Target, a bacterial fibronectin type-III domain-containing protein (possibly a single domain of it): MAVSFGVFGTDTMDKIGVYSLRIESEIAPNKWIEEFTVYGSSDPDTFYAMDTIQHGGDFYFDGMPGVKYRAVMVAYAKNASGYEYSKEMACTGRYCE

Starting design, a 64-residue minibinder: MKNKEEIKKIFDKAIDVLKDLIEENKGDPEIVKELEESLEKIKKKKSALYPPLFIVFVFIYFKN

Structure prediction before any mutation:
């Protein structure tokens, strides 16, 4: 499965991208459990960009066929003035083929 | 504080990215629907009374 993401800043940021990405599976209607969380610091080349206004990319993981997954992202941006963590942002769930 | 015109340009860049992703995914109506919902959210955010301080917009979806 591939998760595509994008983060847009207000200005050139020292660091911008994905702080965390939680992969959840639906075990019952509207009941999601965490499978794992990946932190942007564990793969900064995928999840972060430096000295730029935006970053986007893809995260790949092996799902189980027939299981419905969603991804929940917290974005991050930092410049000389401060930093921000976004609210959690969930994608629409999809079944793994 | 960034001026309104610079922030509007960034919103327009993010809108253009979403439009390009919609075109790229035309064959998948569920992906198109999700991206169109994101496009509507960013358009509403662009007209907000209080400009964002650091993060203008984020999107996330499963690609084929």
């Amino acid at each position: 499965m591939a998760v595509s993401f994008g983060v847009f800043g207000t200005d050139t940021m020292d660091k911008i991208g994905v702080y965390s990405l939680r992969i959840e599976s639906e075990i019952a209607p509207n009941k999601w459990i965490e499978e794992f969380t990946v932190y942007g610091s564990s793969d900064p080349d995928t999840f972060y960009a430096m000295d730029t206004i935006q970053h986007g990319g893809d995260f790949y993981f092996d799902g189980m066929p027939g299981v419905k997954y969603r991804a929940v992202m917290v974005a991050y941006a930092k410049n000389a003035s401060g930093y921000e963590y976004s609210k959690e942002m969930a994608c629409t769930g999809r079944y793994c083929e | 504080m960034k001026n309104k015109e610079e922030i509007k340009k960034i919103f327009d860049k993010a809108i253009d990215v979403l439009k390009d992703l919609i075109e790229e995914n035309k064959g998948d109506p569920e992906i198109v629907k999700e991206l169109e919902e994101s496009l509507e959210k960013i358009k509403k955010k662009k007209s907000a009374l209080y400009p964002p301080l650091f993060i203008v917009f984020v999107f996330i979806y499963f690609k084929n």

The site centres on the target's first strand, whose A2, S4, G6 and F8 pair backbone to backbone with binder residues 56 to 63. The preceding binder loop lies against target T10, A77 and E84, while the binder's first helix covers target F8 and its second reaches target T92 and R94.

All structures here are computed, and every binding outcome is a prediction drawn from them, not a measurement. Each mutant makes substitutions in the parent sequence, the best binder so far, and replaces it only if predicted to bind better.

## Mutant 1

Binder I55 sits against target A75, Y76, A77, E84 and S86, F59 against target F5, G6 and F8, and I60 among target V3, A71, M73, M89 and C91. What happens to binding with I55->L, F59->I and I60->Y?

Result: Predicted binding gets much weaker, and no reliable pose emerges. Tyrosine may crowd the space around position 60, but the substitutions cannot be separated.

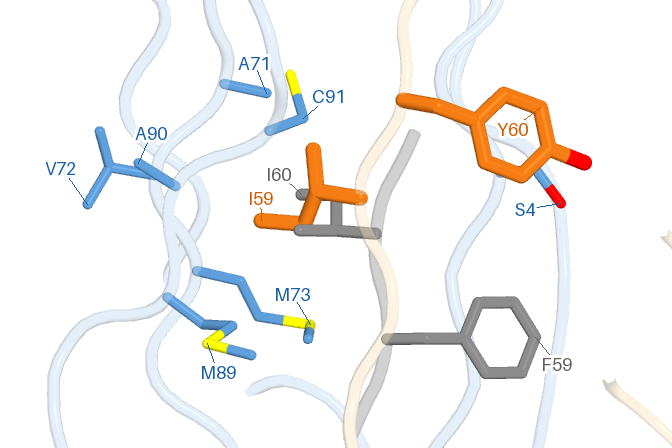
I60->Y and F59->I are laid onto the parent's pose near target A71, M73 and M89, with old side chains gray, new ones orange and target residues blue. Only one of the repeated predictions is pictured each time, with dashes for its possible hydrogen bonds; a bond that most other predictions lack is treated as absent in the text.

## Mutant 2

Binder K2 forms a salt bridge with target D11, and I55 touches target A75 to A77. Is the K2->H, I55->W mutant worth pursuing?

Result: No, it is predicted to bind worse, and its placement is uncertain. Losing the charge or fitting a bulky indole could be the cost.

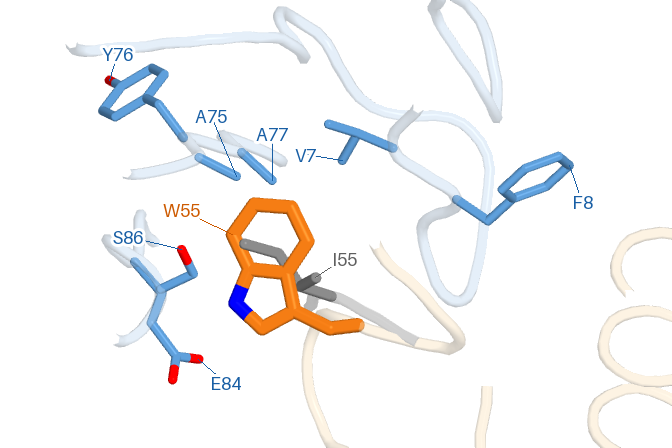
I55->W is shown near target A75, A77 and E84.

## Mutant 3

Binder A14 and F59 both touch target F8. Do A14->V and F59->A favour or disfavour binding?

Result: They disfavour predicted binding, leaving no dependable pose. Alanine at 59 may leave the target's ring poorly covered.

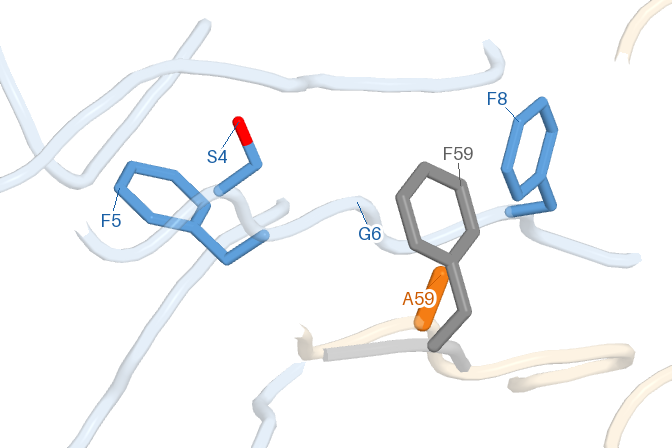
F59->A is shown beside target F5, G6 and F8.

## Mutant 4

In the binder's first helix, I10 touches target T10 and I53, and K13 hydrogen-bonds to target Q54. What happens if we go with I10->V and K13->Y?

Result: Predicted binding improves, and both substitutions enter the parent sequence. V10 keeps only target I53, while Y13 rests against target F8 and Q54. Extra aromatic packing plausibly outweighs the lost hydrogen bond, though valine may contribute.

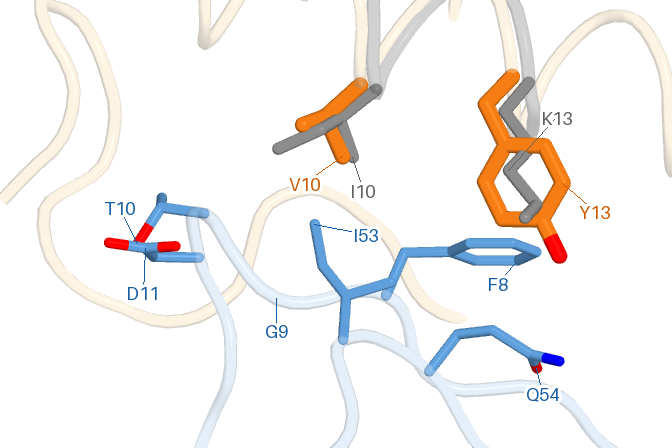
I10->V and K13->Y are shown with target F8, I53 and Q54.

## Mutant 5

Binder I55 contacts target A77 and E84, V58 meets target V7, M73 and M89, and F59 covers target F8. Is the I55->K, V58->I, F59->I mutant worth pursuing?

Result: No, modelled binding is far worse, with no trustworthy pose. A charge in the partly nonpolar niche at 55 is the likeliest culprit.

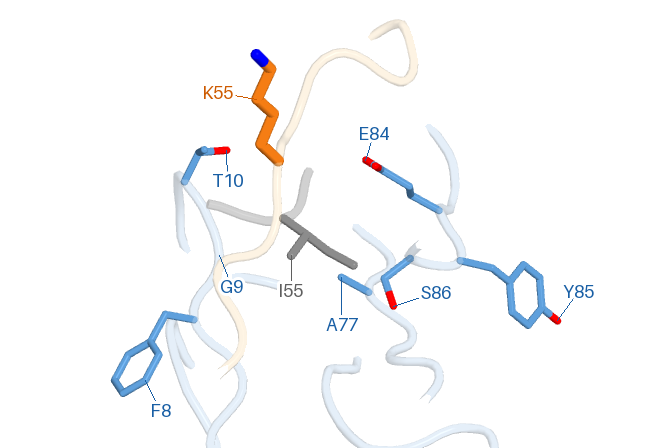
I55->K is shown near target A77, E84 and S86.

## Mutant 6

Binder V17 touches target F8, and E34 hydrogen-bonds to both side chain and backbone of target T92. Do V17->A and E34->N favour binding?

Result: They disfavour it in the model. A17 still reaches target F8, but N34 keeps only the side-chain bond. Both shorter residues probably engage the target less fully.

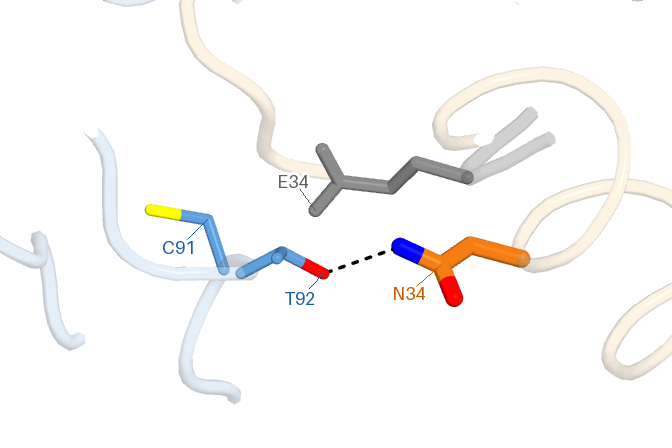
E34->N is shown beside target C91 and T92.

## Mutant 7

Binder I55 lies against target A77 and E84, and V58 against target V7, M73 and M89. What happens with I55->R and V58->L?

Result: Computed binding drops sharply, and the binder cannot be placed reliably. As with lysine, the nearby target E84 may not compensate for burying a positive charge.

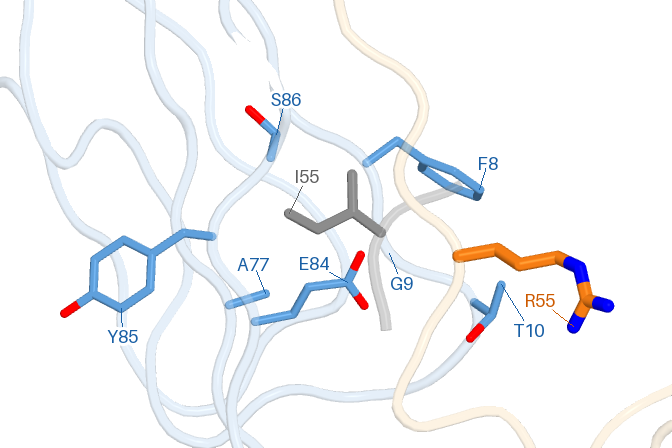
I55->R is shown near target A77, E84 and S86.

## Mutant 8

On the binder strand, I60 fills a hydrophobic patch including target V3, A71 and M73, while Y61 lies over target S4. Is the I60->V, Y61->S mutant worth pursuing?

Result: No, it is expected to bind worse. V60 no longer reaches target V3 or A71, and S61 keeps only its backbone bond to target S4. Strand pairing seems to need side-chain packing as well.

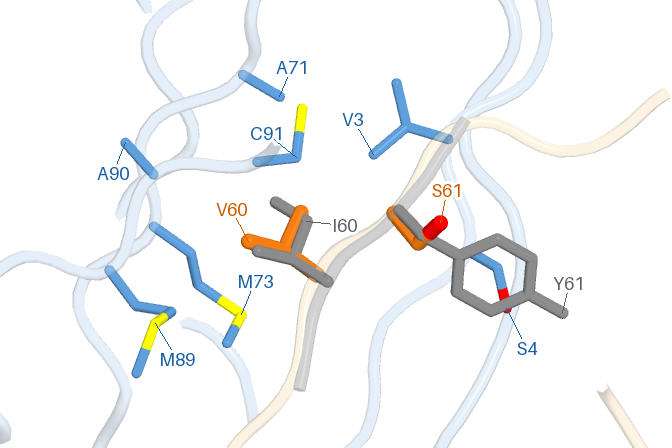
I60->V and Y61->S are shown with target V3, S4 and A71.

## Mutant 9

Binder I31 leans on target R94, and K63 touches target A2 and forms a salt bridge with target D58. Do I31->D and K63->T favour or disfavour binding?

Result: They disfavour modelled binding. D31 gains a salt bridge to target R94, but binder D28 loses its own, and T63 retains only backbone pairing. The new charge pair apparently just replaces an old one, while the bridge to target D58 disappears.

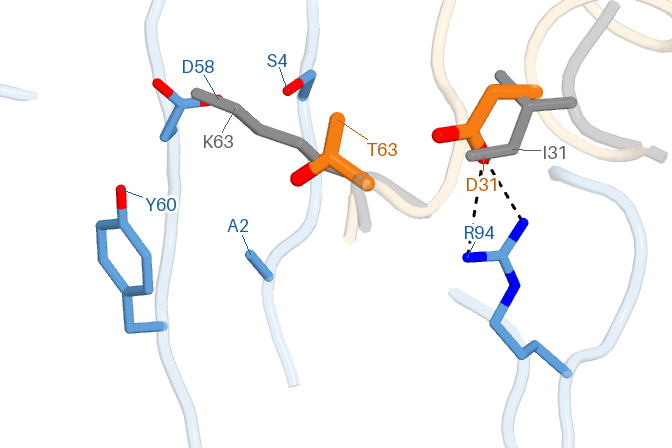
K63->T and I31->D are shown with target A2, D58 and R94.

## Mutant 10

Binder I31 contacts target R94, and the backbone of loop residue L53 bonds to target T10. What happens if we go with I31->Y and L53->T?

Result: Predicted binding gets weaker. T53 preserves the bond, but Y31 finds no lasting contact, and binder K2 loses its salt bridge to target D11. Those losses may explain the decline.

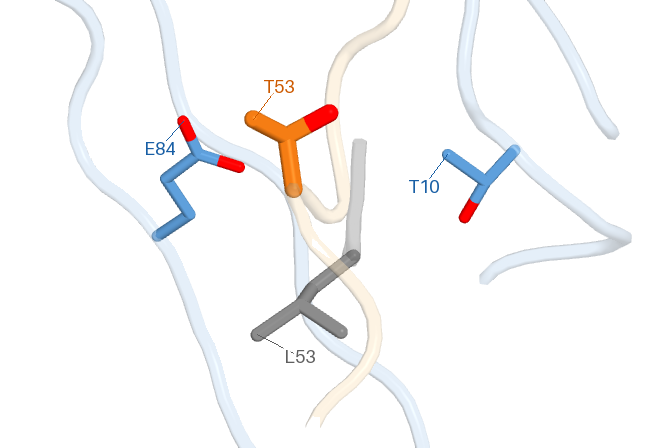
L53->T is shown near target T10 and E84.

## Mutant 11

Binder F54 nestles among target M13, N79 and S81 to E84, and V56 runs along target F8 to T10. Is the F54->Y, V56->L mutant worth pursuing?

Result: No, its computed binding is worse. Both positions keep their partners, and Y54 adds hydrogen bonds to target G82 and E84, so the contacts do not explain the loss.

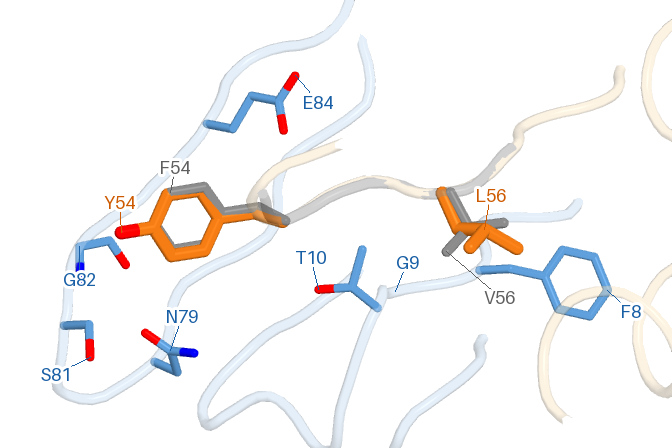
F54->Y and V56->L are shown with target F8, T10, G82 and E84.

## Mutant 12

Binder V17 touches target F8, and K63 pairs its charge with target D58. Do V17->L and K63->M favour binding?

Result: They are predicted to disfavour it. L17 still meets target F8, while M63 lies against target A2, S4 and D58. Nonpolar contact probably cannot replace the salt bridge.

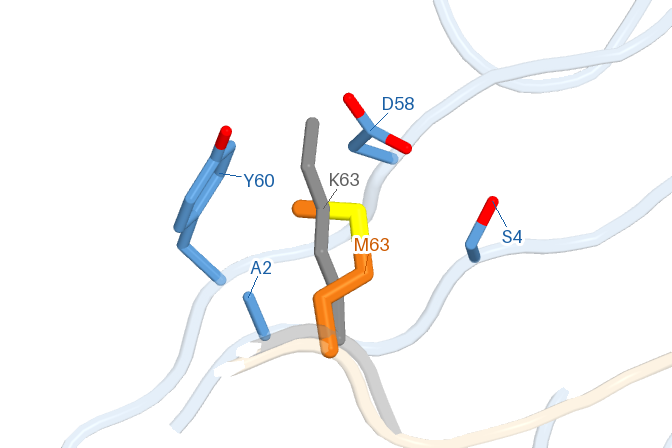
K63->M is shown near target A2, S4 and D58.

## Mutant 13

Binder A14 faces target F8, and F62 occupies a pocket including target M1, V3, F61, Y69 and C91. What happens with A14->M and F62->L?

Result: Modelled binding weakens. Both keep their partners, and L62 adds a backbone bond to target R94, but binder Y13, V56 and I60 each lose some packing. The larger M14 may disturb the cluster around target F8, or leucine may fit poorly.

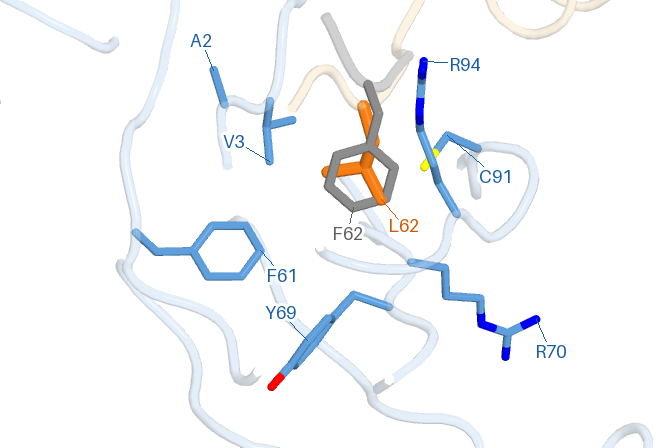
F62->L is shown among target V3, F61, Y69 and R94.

## Mutant 14

Binder F54 touches target M13, N79 and S81 to E84, and V58 touches target V7, M73 and M89. Is the F54->P, V58->M mutant worth pursuing?

Result: Not for binding, which is predicted to be roughly unchanged, so the parent sequence stays. P54 gives up target N79, S81 and G82 but gains A77, while M58 trades target V7 for A75 and S86. Gains and losses may cancel.

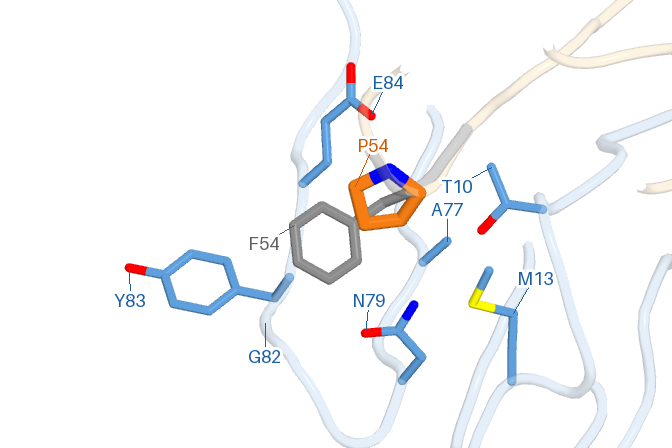
F54->P is shown near target M13, A77 and Y83.

## Mutant 15

Binder E30, in the second helix, has no stable target contact, and F62 fills the pocket by target F61 and Y69. Do E30->H and F62->I favour or disfavour binding?

Result: They strongly favour predicted binding, and both join the parent sequence. H30 rests against target T92 and R94. I62 keeps most of the pocket and bonds through its backbone to target R94, while binder N64 gains a hydrogen bond to target Y95. The new helix contact and isoleucine's preference for strands could both help.

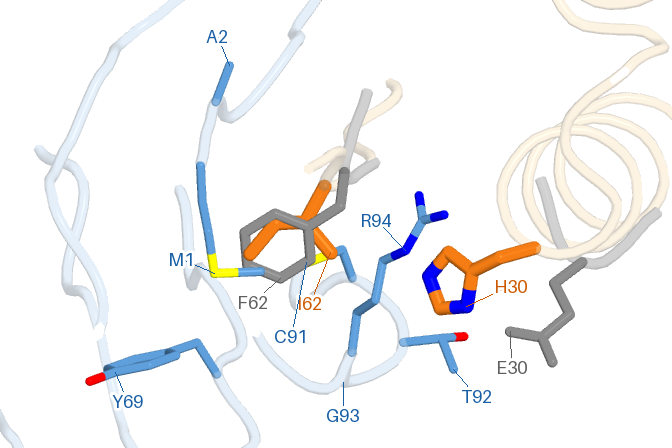
F62->I and E30->H are shown with target Y69, T92 and R94.

## Mutant 16

Binder V58 meets target V7, M73 and M89, F59 covers target F5, G6 and F8, and Y61 lies over target S4. What happens with V58->I, F59->I and Y61->F?

Result: Computed binding improves, and the parent sequence takes all three. I58 swaps target V7 for A75, I59 still touches target F8, and binder F61 stays on target S4. Backbone pairing survives, though the contacts offer no clear reason for the gain. Both isoleucines also appeared in mutant 5, which points to I55->K as the problem there, albeit in a different parent.

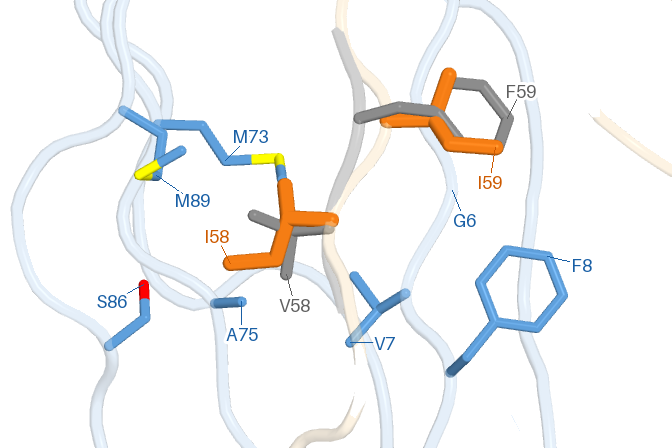
V58->I and F59->I are shown with target F8, M73, A75 and M89.

## Mutant 17

Binder F11, in the first helix, makes no persistent target contact, and V56 follows target F8 to T10. Is the F11->Y, V56->L mutant worth pursuing?

Result: No, it is predicted to bind worse. Y11 gains no partner, and L56 loses target G9. Together with mutant 11, this suggests that compact valine suits position 56 better.

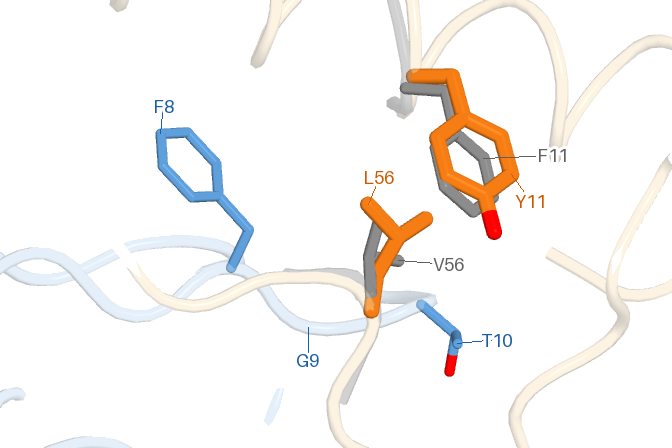
V56->L and F11->Y are shown with target F8, G9 and T10.

## Mutant 18

Binder A14 touches target F8, I55 sits against target A75 to A77, E84 and S86, and I60 meets target V3, A71 and C91. Do A14->I, I55->K and I60->L favour binding?

Result: They strongly disfavour modelled binding. I14 keeps target F8, and L60 broadens its contacts. K55 gains a backbone bond to target T10, but its packing shrinks to target E84 alone. That loss probably outweighs the gains, although the other substitutions may share the blame.

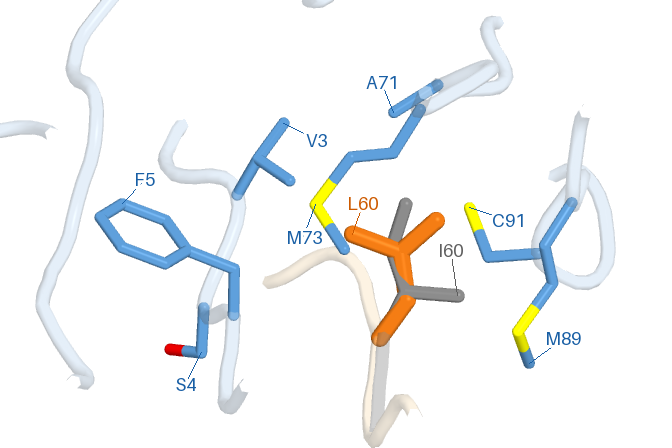
I60->L is shown among target V3, F5, A71 and M73.

## What the target wants

The best design is mutant 16, predicted to bind far better than the start: MKNKEEIKKVFDYAIDVLKDLIEENKGDPHIVKELEESLEKIKKKKSALYPPLFIVFIIIFIKN

It carries I10->V, K13->Y, E30->H, V58->I, F59->I, Y61->F and F62->I.

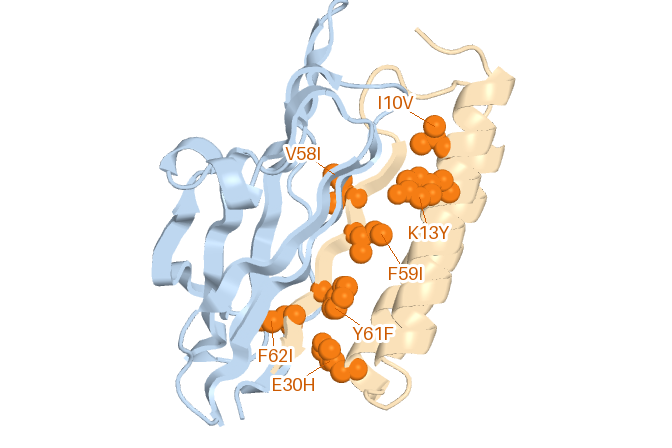
The final complex shows the target in pale blue and the binder in pale orange, with side chains that differ from the start as orange spheres.

Substitutions always came in groups, so preferences at single positions are inferences. The predictions favour a binder strand paired with target A2 to F8 and rich in beta-branched hydrophobic residues: valine at 56 and isoleucine at 58, 59, 60 and 62, with an aromatic ring at 61. They favour isoleucine at loop position 55, where every mutant carrying a replacement fares worse, whereas 54 seems more tolerant.

Around that core, they favour Y13 and a small residue at 14 against target F8, H30 and E34 against target T92, and salt bridges from binder K2, D28 and K63 to target D11, R94 and D58, respectively. They argue against charge or bulk at binder position 55, leucine at 56, very small side chains at 59 or 61, a shorter or much larger one at 60, and losing the positive charge at 63.